Engineer: The target is a DUF3368 domain-containing protein from Gammaproteobacteria, possibly a single domain of it: MSGIVIADSSPLIGLARIGQLELLHLLYTEIWIPPAVHTELKPDAQRPGSQKLKAALEANWLHVASSDQFSAETCAELLQSLDLGESEAIALAEAMNARFLLIDERKGRMVATRRGLPIAGIGSVLLAAKHHGHIQSIAVELAALKKAGYRLSDVLVRKLLELAGE

The starting design is an 89-residue minibinder: DKYEEALELLDLVLDVTLSLIKGEKEYEIYKKVRKLYRELVEGEISEEEAKKVIEEIIEKLSKIISPQDFEKLAKALEEVAEMLEEAEQ

Folding the sequences together gives this model.
Amino acid sequence: MSGIVIADSSPLIGLARIGQLELLHLLYTEIWIPPAVHTELKPDAQRPGSQKLKAALEANWLHVASSDQFSAETCAELLQSLDLGESEAIALAEAMNARFLLIDERKGRMVATRRGLPIAGIGSVLLAAKHHGHIQSIAVELAALKKAGYRLSDVLVRKLLELAGE
Amino acid sequence: DKYEEALELLDLVLDVTLSLIKGEKEYEIYKKVRKLYRELVEGEISEEEAKKVIEEIIEKLSKIISPQDFEKLAKALEEVAEMLEEAEQ
């Protein structure tokens, strides 16, 4: 299945911090983000992974959409319950008829699902990466994510490992 | 606690099912999983009804996806049903 992949900020930052941002390029070729998500990435800041995020933007596989590519009305409605980055990401995913929206935050996932959007999380990115031979161990990547401060429930970690055969 | 764990596992099943879509038959199954997830999050489906939907999803998956993918997804879906049953008790 082909199509545009839209991403929220947290999965991008998490993958960048563990040195695995390029998995998204390998798996999906191109990623699109709305302006608010681009602002949240802060690629010029002194954050872990900022150089990788900046490089992806400069290499043109991480694209920033313009604000006229999604509904301002939809975004305003979503802002009643979500932050700006999530609101723009969902509106953009609808406008572009996205293949899926990469998003891990629970409320954002629930809203996106209610609106009929295909969604995926960072765990499914890692499963796909192992399946295609881009990483050797999901356990290693999940441990790195936890060390970088990414919140992953024990149940989710256990099930991801089971699905990966680890 | 068990209900929350069931939702997290079903959320992962939803993600994995999306990755397996190659055509309309797989997409129809994905939509059933998505609907079940929404109904459980919103409390709009009983444990008994959810178990029946899970059994239907497993049966449909057995006809469409590879045996290796089926084994993993079916096991995860059966565990969701068990967690929902335990949460009722």
């Amino acid at each position: 299945m082909s199509g545009i992949v839209i991403a929220d900020s947290s999965p991008l930052i998490g993958l960048a911090r563990i040195g695995q941002l390029e998995l998204l390029h390998l798996l999906y070729t191109e990623i699109w983000i709305p302006p608010a998500v681009h602002t949240e990435l802060k690629p010029d800041a002194q954050r872990p992974g900022s150089q990788k995020l900046k490089a992806a933007l400069e290499a043109n596989w991480l694209h920033v959409a313009s604000s006229d590519q999604f509904s301002a009305e939809t975004c305003a409605e979503l802002l009643q319950s979500l932050d700006l980055g999530e609101s723009e990401a969902i509106a953009l995913a609808e406008a572009m008829n996205a293949r899926f929206l990469l998003i891990d935050e629970r409320k954002g996932r629930m809203v996106a699902t209610r609106r009929g959007l295909p969604i995926a999380g960072i765990g499914s990115v890692l499963l796909a990466a192992k399946h295609h031979g881009h990483i050797q161990s999901i356990a290693v990547e999940l441990a790195a994510l936890k060390k970088a401060g990414y919140r992953l429930s024990d149940v989710l970690v256990r099930k991801l490992l089971e699905l990966a055969g680890e | 606690d068990k209900y929350e764990e069931a939702l997290e596992l079903l959320d992962l099943v939803l993600d994995v099912t999306l990755s397996l879509i190659k055509g309309e038959k797989e997409y129809e199954i994905y939509k059933k999983v998505r609907k079940l997830y929404r109904e459980l999050v919103e409390g709009e489906i009983s444990e008994e009804e959810a178990k029946k939907v899970i059994e239907e999803i497993i049966e449909k998956l057995s006809k469409i996806i590879s045996p290796q993918d089926f084994e993993k997804l079916a096991k995860a879906l059966e565990e969701v049903a068990e967690m929902l049953e335990e949460a009722e008790q």

How does it sit on the target?

Analyst: All structures and binding changes here are computed predictions, not measurements. On the binder's first helix, Leu12 rests among the target's Leu156, Lys159, Leu160 and Leu163, Glu4 and Glu8 pair with target Arg106, and Asp11 and Asp15 pair with target Arg109. The second helix lies along the target from Met110 to Pro118, and the fourth reaches the area around target Lys159.

Engineer: Binder Leu12 to Gln changes the residue in that leucine cluster. Is the variant likely to gain or lose affinity?

Analyst: Likely to lose a great deal, so Leu12 stays. No reliable bound arrangement emerges, but a polar amide presumably suits this greasy patch poorly.

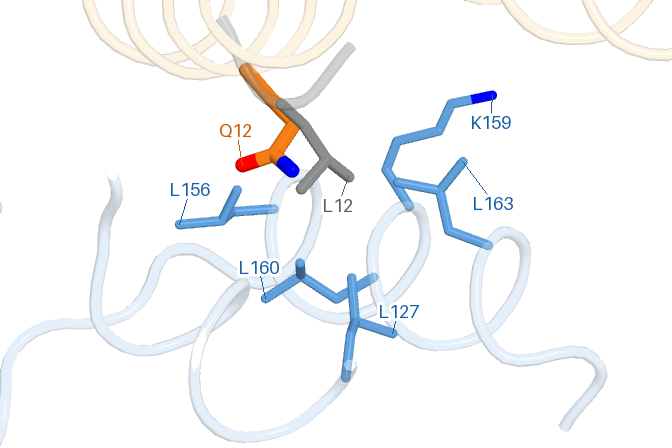
Binder Leu12 to Gln, with the old side chain gray, the new one orange, and target Leu127, Leu156, Lys159, Leu160 and Leu163 blue. Each close-up shows one of several predicted models, with close polar atoms joined by dashes; the discussion ignores those that don't recur across predictions.

Engineer: Binder Glu5, on the first helix, touches target Val155. Tell me whether Glu5 to Leu gains or loses affinity.

Analyst: Neither; predicted affinity is about the same, and Glu5 stays. Leucine touches the same valine, so a greasier side chain seems to add little.

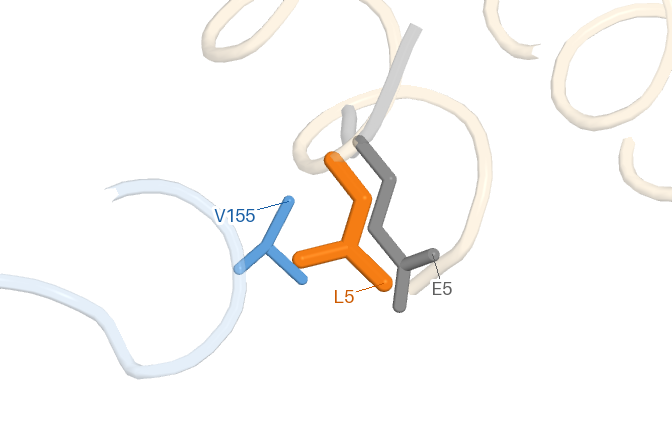
Binder Glu5 to Leu, beside target Val155.

Engineer: On the second helix, binder Arg34 lies against target Thr113 and Gly116, hydrogen bonding to the glycine's backbone. Is binding lost with Arg34 to Met?

Analyst: No, it's predicted to be preserved. Methionine keeps both neighbors and adds target Leu117, which may offset the lost hydrogen bond. The substitution isn't kept.

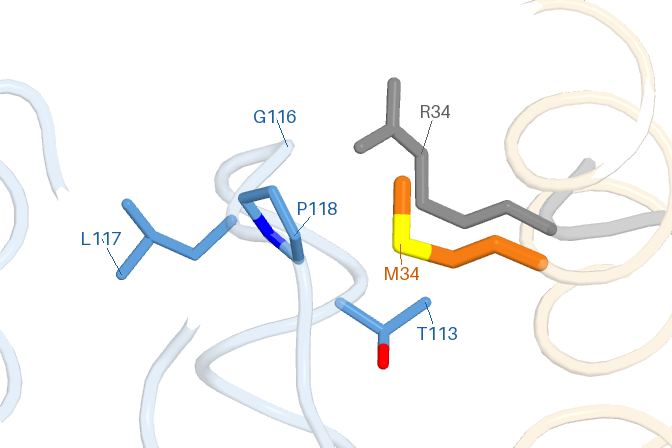
Binder Arg34 to Met, with target Thr113, Gly116, Leu117 and Pro118.

Engineer: Binder Glu78, on the fourth helix, has no lasting contact with the target. How does Glu78 to Lys fare against the current lead?

Analyst: About equally in the prediction. Lysine finds no partner either, probably why reversing the charge matters little. The starting design remains the current lead.

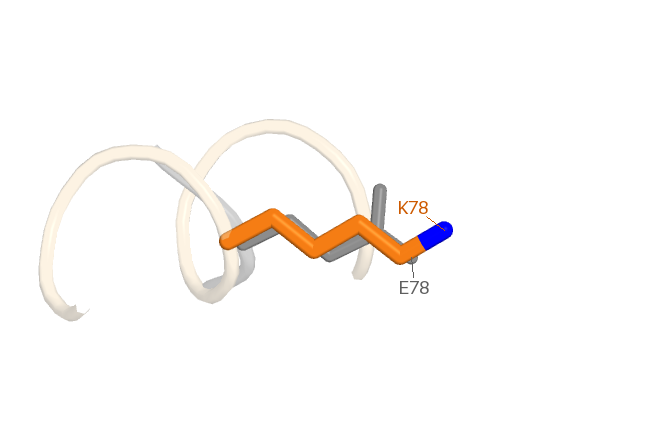
Binder Glu78 to Lys, with no target residue near enough to draw.

Engineer: Binder Tyr37, on the second helix, only grazes target Thr113. Verdict on Tyr37 to Phe?

Analyst: Predicted beneficial, and it becomes the current lead. Phenylalanine settles against Thr113 and the binder shifts, bringing its Tyr27 against target Arg99, with a hydrogen bond to that backbone. Some first-helix contacts with target Pro118, Ser153 and Val155 drop away. Removing the hydroxyl may let the second helix seat better.

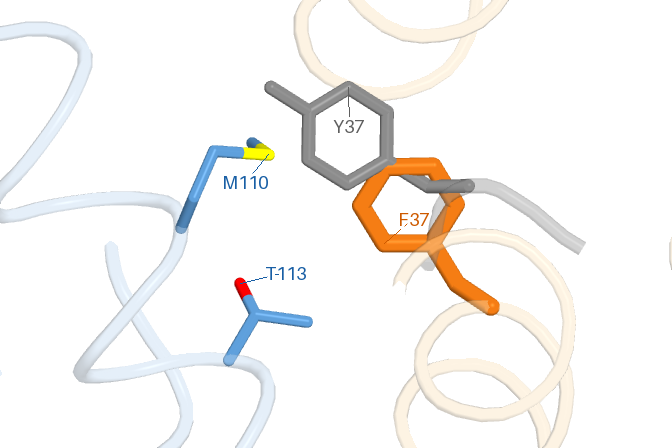
Binder Tyr37 to Phe, with target Met110 and Thr113.

Engineer: Binder Ser19, on the first helix, touches target Ala128. Assess whether Ser19 to Met is likely to gain or lose affinity.

Analyst: Likely to gain a lot, and it joins Phe37 in the current lead. Methionine keeps Ala128 and also reaches the target's Tyr28, Phe100 and Ser124. Its long, flexible side chain appears to fill a partly aromatic hollow that serine is too short to occupy.

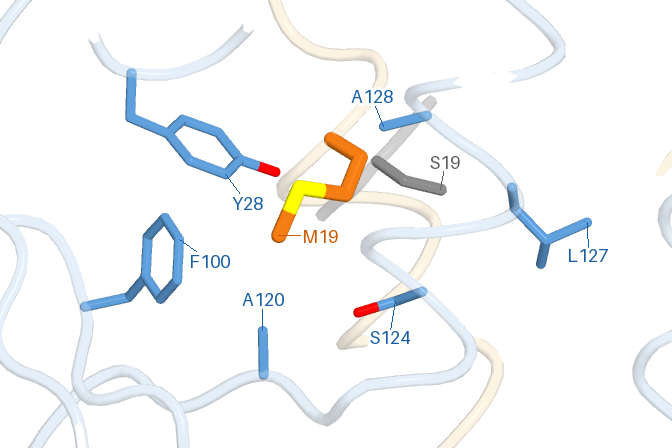
Binder Ser19 to Met, with target Tyr28, Phe100, Ser124 and Ala128.

Engineer: Next door, binder Leu18 rests on target Phe100. Does Leu18 to Tyr gain or lose affinity?

Analyst: It loses heavily in the prediction, so Leu18 stays. Tyrosine touches target Met1 instead. Binder Met19 loses target Tyr28 and Phe100, and binder Tyr27 loses its hydrogen bond to target Arg99. The ring is probably too bulky here and unseats its neighbors.

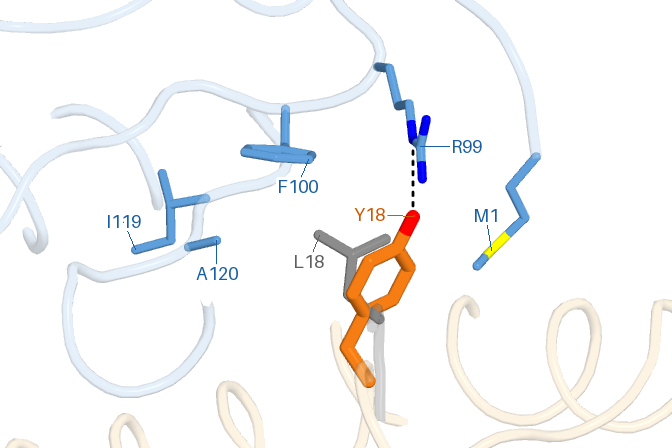
Binder Leu18 to Tyr, with target Met1, Arg99 and Phe100.

Engineer: Binder Asp15 forms a salt bridge with target Arg109, touches target Ala120 and hydrogen bonds to the backbone of target Gly121. Is binding lost with Asp15 to Ser?

Analyst: No, it's expected to hold, though Asp15 stays. Serine keeps Ala120 and hydrogen bonds to Arg109 and the backbone of target Ile119, while binder Glu24 pairs with target Arg99. A small polar group can apparently stand in for the charge.

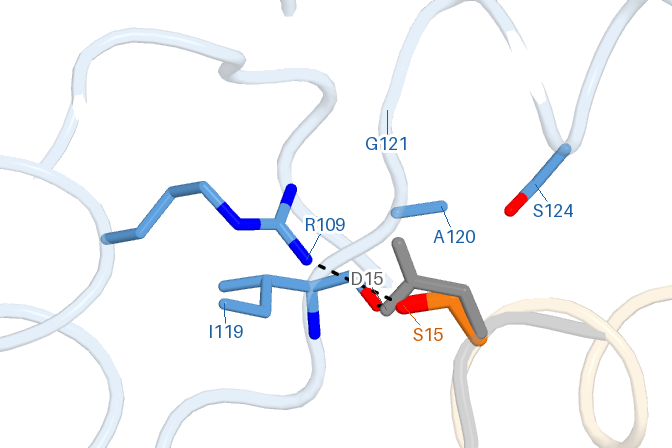
Binder Asp15 to Ser, with target Arg109, Ile119, Ala120 and Gly121.

Engineer: Binder Glu8, on the first helix, forms a salt bridge with target Arg106. How does Glu8 to Tyr compare with the current lead?

Analyst: It's predicted to fare worse and isn't kept. Tyrosine lies against Arg106 without pairing charges, binder Glu4 also loses its bridge to that arginine, and binder Leu12 loses target Leu160. The rigid ring may disturb how the helix sits.

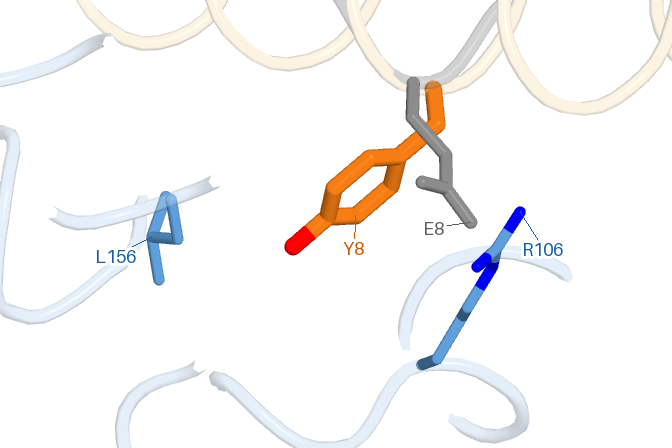
Binder Glu8 to Tyr, with target Arg106 and Leu156.

Engineer: Binder Arg38, on the second helix, leans on target Arg114. Verdict on Arg38 to Met?

Analyst: Neutral as modelled, so Arg38 stays. Methionine touches target Thr113 and Arg114, and binder Glu42 pairs with the latter. However, binder Arg34 and Phe37 lose interactions with Thr113, and binder Glu8 loses its salt bridge. The changes plausibly cancel.

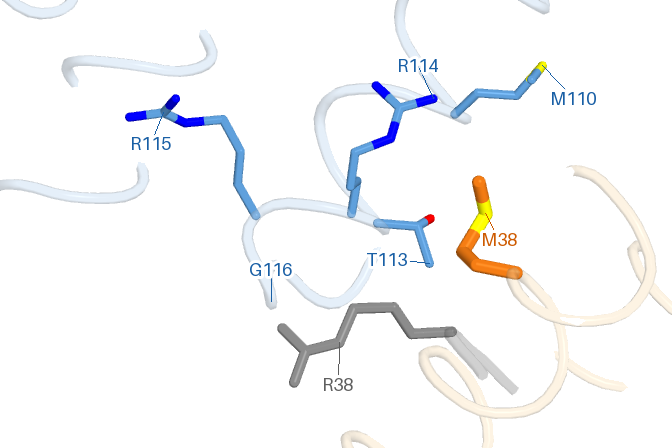
Binder Arg38 to Met, with target Met110, Thr113 and Arg114.

Engineer: Binder Leu12 still sits among target Leu156, Lys159, Leu160 and Leu163. Is Leu12 to Met likely to gain or lose affinity?

Analyst: Likely to lose, so leucine stays. Methionine keeps Leu156 and Lys159 but misses the other leucines. Taken with the glutamine variant, this suggests the patch favors leucine's branched shape as well as its hydrophobicity.

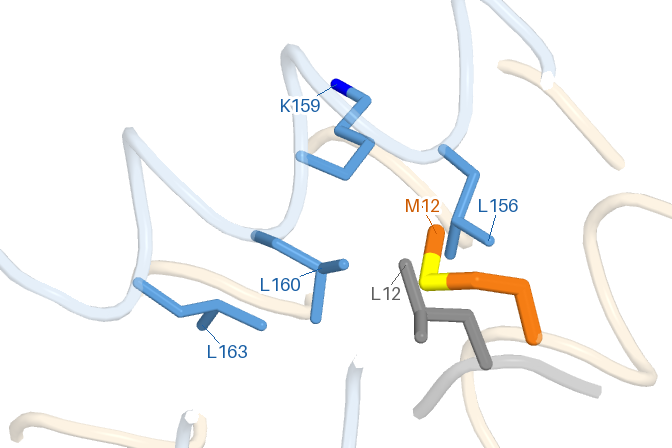
Binder Leu12 to Met, with target Leu156, Lys159, Leu160 and Leu163.

Engineer: Binder Tyr27, on the second helix, touches target Arg99 and Pro118 and hydrogen bonds to the arginine's backbone. Tell me whether Tyr27 to Arg gains or loses affinity.

Analyst: It loses predicted affinity, and Tyr27 stays. The new arginine bonds to the backbone of target Ala98 and Arg99 but gives up Pro118. Binder Glu8 also loses its salt bridge, and binder Arg34 its hydrogen bond to target Thr113. The ring's flat surface may be worth more than the added backbone bond.

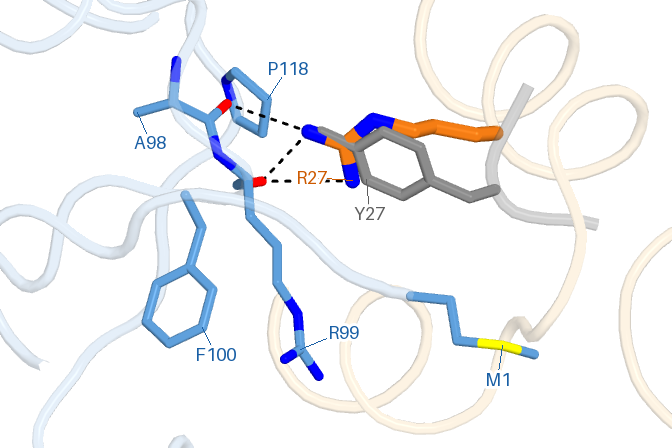
Binder Tyr27 to Arg, with target Ala98, Arg99 and Pro118.

Engineer: Back to binder Asp15, which meets target Arg109, Ala120 and Gly121. Is binding lost with Asp15 to Trp?

Analyst: Yes, predicted binding declines sharply, and Asp15 stays. Tryptophan lies against target Ala120 and Ser124 but bonds to neither Arg109 nor the backbone. Since serine is tolerated, the likely trouble is bulk and lost hydrogen bonding more than lost charge.

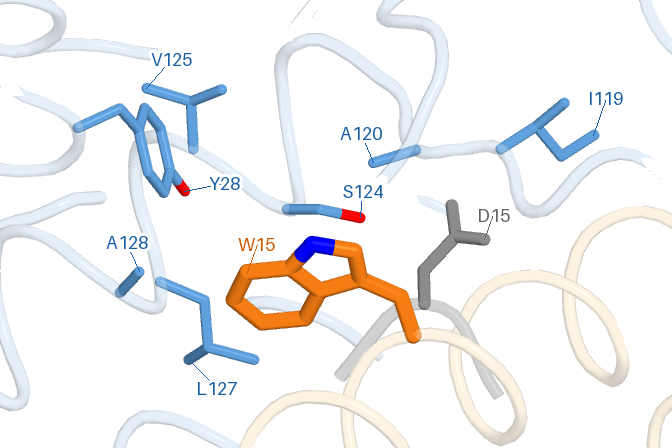
Binder Asp15 to Trp, with target Ile119, Ala120 and Ser124.

Engineer: One helical turn away, binder Asp11 also forms a salt bridge with target Arg109. How does Asp11 to Tyr fare against the current lead?

Analyst: Far worse in the prediction, so Asp11 stays. Tyrosine rests against target Arg109 and Ile119, while binder Tyr27 and Arg34 lose some of their hold. Packing apparently can't replace this charge pair, though the ring's size may also contribute.

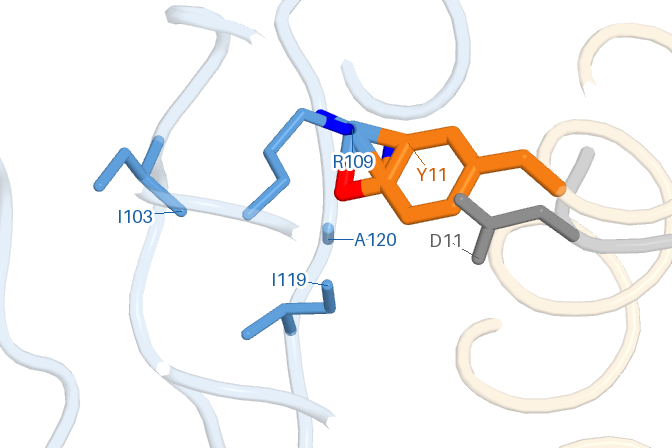
Binder Asp11 to Tyr, with target Ile103, Arg109, Ile119 and Ala120.

Engineer: Binder Glu8 remains paired with target Arg106. Verdict on Glu8 to Arg?

Analyst: Predicted beneficial, and it becomes the current lead. The new arginine lies against Arg106 despite their like charges. Binder Glu24 gains a salt bridge with target Arg99, and binder Leu12 loses target Lys159. Arginines can stack, but the contacts don't clearly explain the gain, since the Glu24 bridge also appears in variants that don't improve. The result does suggest that losing Glu8's salt bridge isn't the whole reason for tyrosine's decline here.

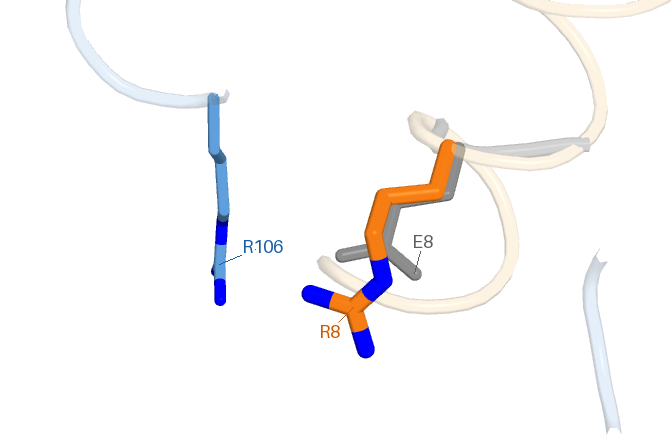
Binder Glu8 to Arg, beside target Arg106.

Engineer: Which design comes out best overall?

Analyst: The one carrying Tyr37 to Phe, Ser19 to Met and Glu8 to Arg. It is predicted to bind far better than the start, with a confidently modelled interface: DKYEEALRLLDLVLDVTLMLIKGEKEYEIYKKVRKLFRELVEGEISEEEAKKVIEEIIEKLSKIISPQDFEKLAKALEEVAEMLEEAEQ

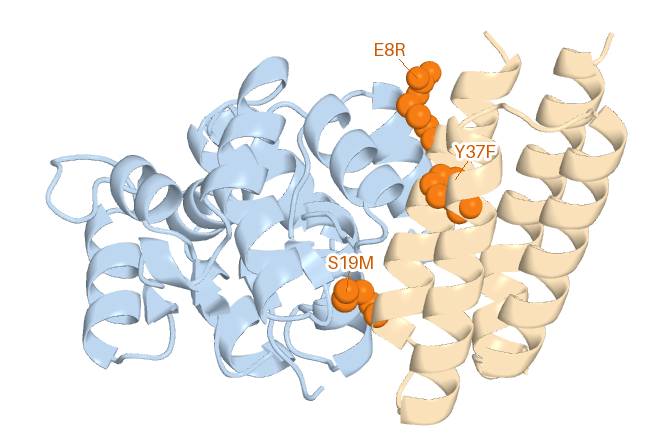
The final complex, with the target pale blue, the binder pale orange and the side chains that differ from the start as orange spheres.

Engineer: What does this target want from a binder?

Analyst: The predictions favor a first helix with well-fitted hydrophobic side chains: Leu12 in the target's leucine cluster, Leu18 on target Phe100, and Met19 reaching toward target Tyr28 and Phe100. Facing target Arg109, they favor aspartate at binder position 11 and a small hydrogen-bonding residue, aspartate or serine, at 15. At binder position 8, arginine does better than glutamate, and tyrosine worse.

On the binder's second helix, they favor aromatic rings: Tyr27 against target Arg99 and Phe37 against target Thr113. The substitutions at binder positions 5, 34, 38 and 78 make little difference. The predictions argue against large aromatics at binder positions 11, 15 and 18, glutamine or methionine in place of Leu12, and arginine in place of Tyr27.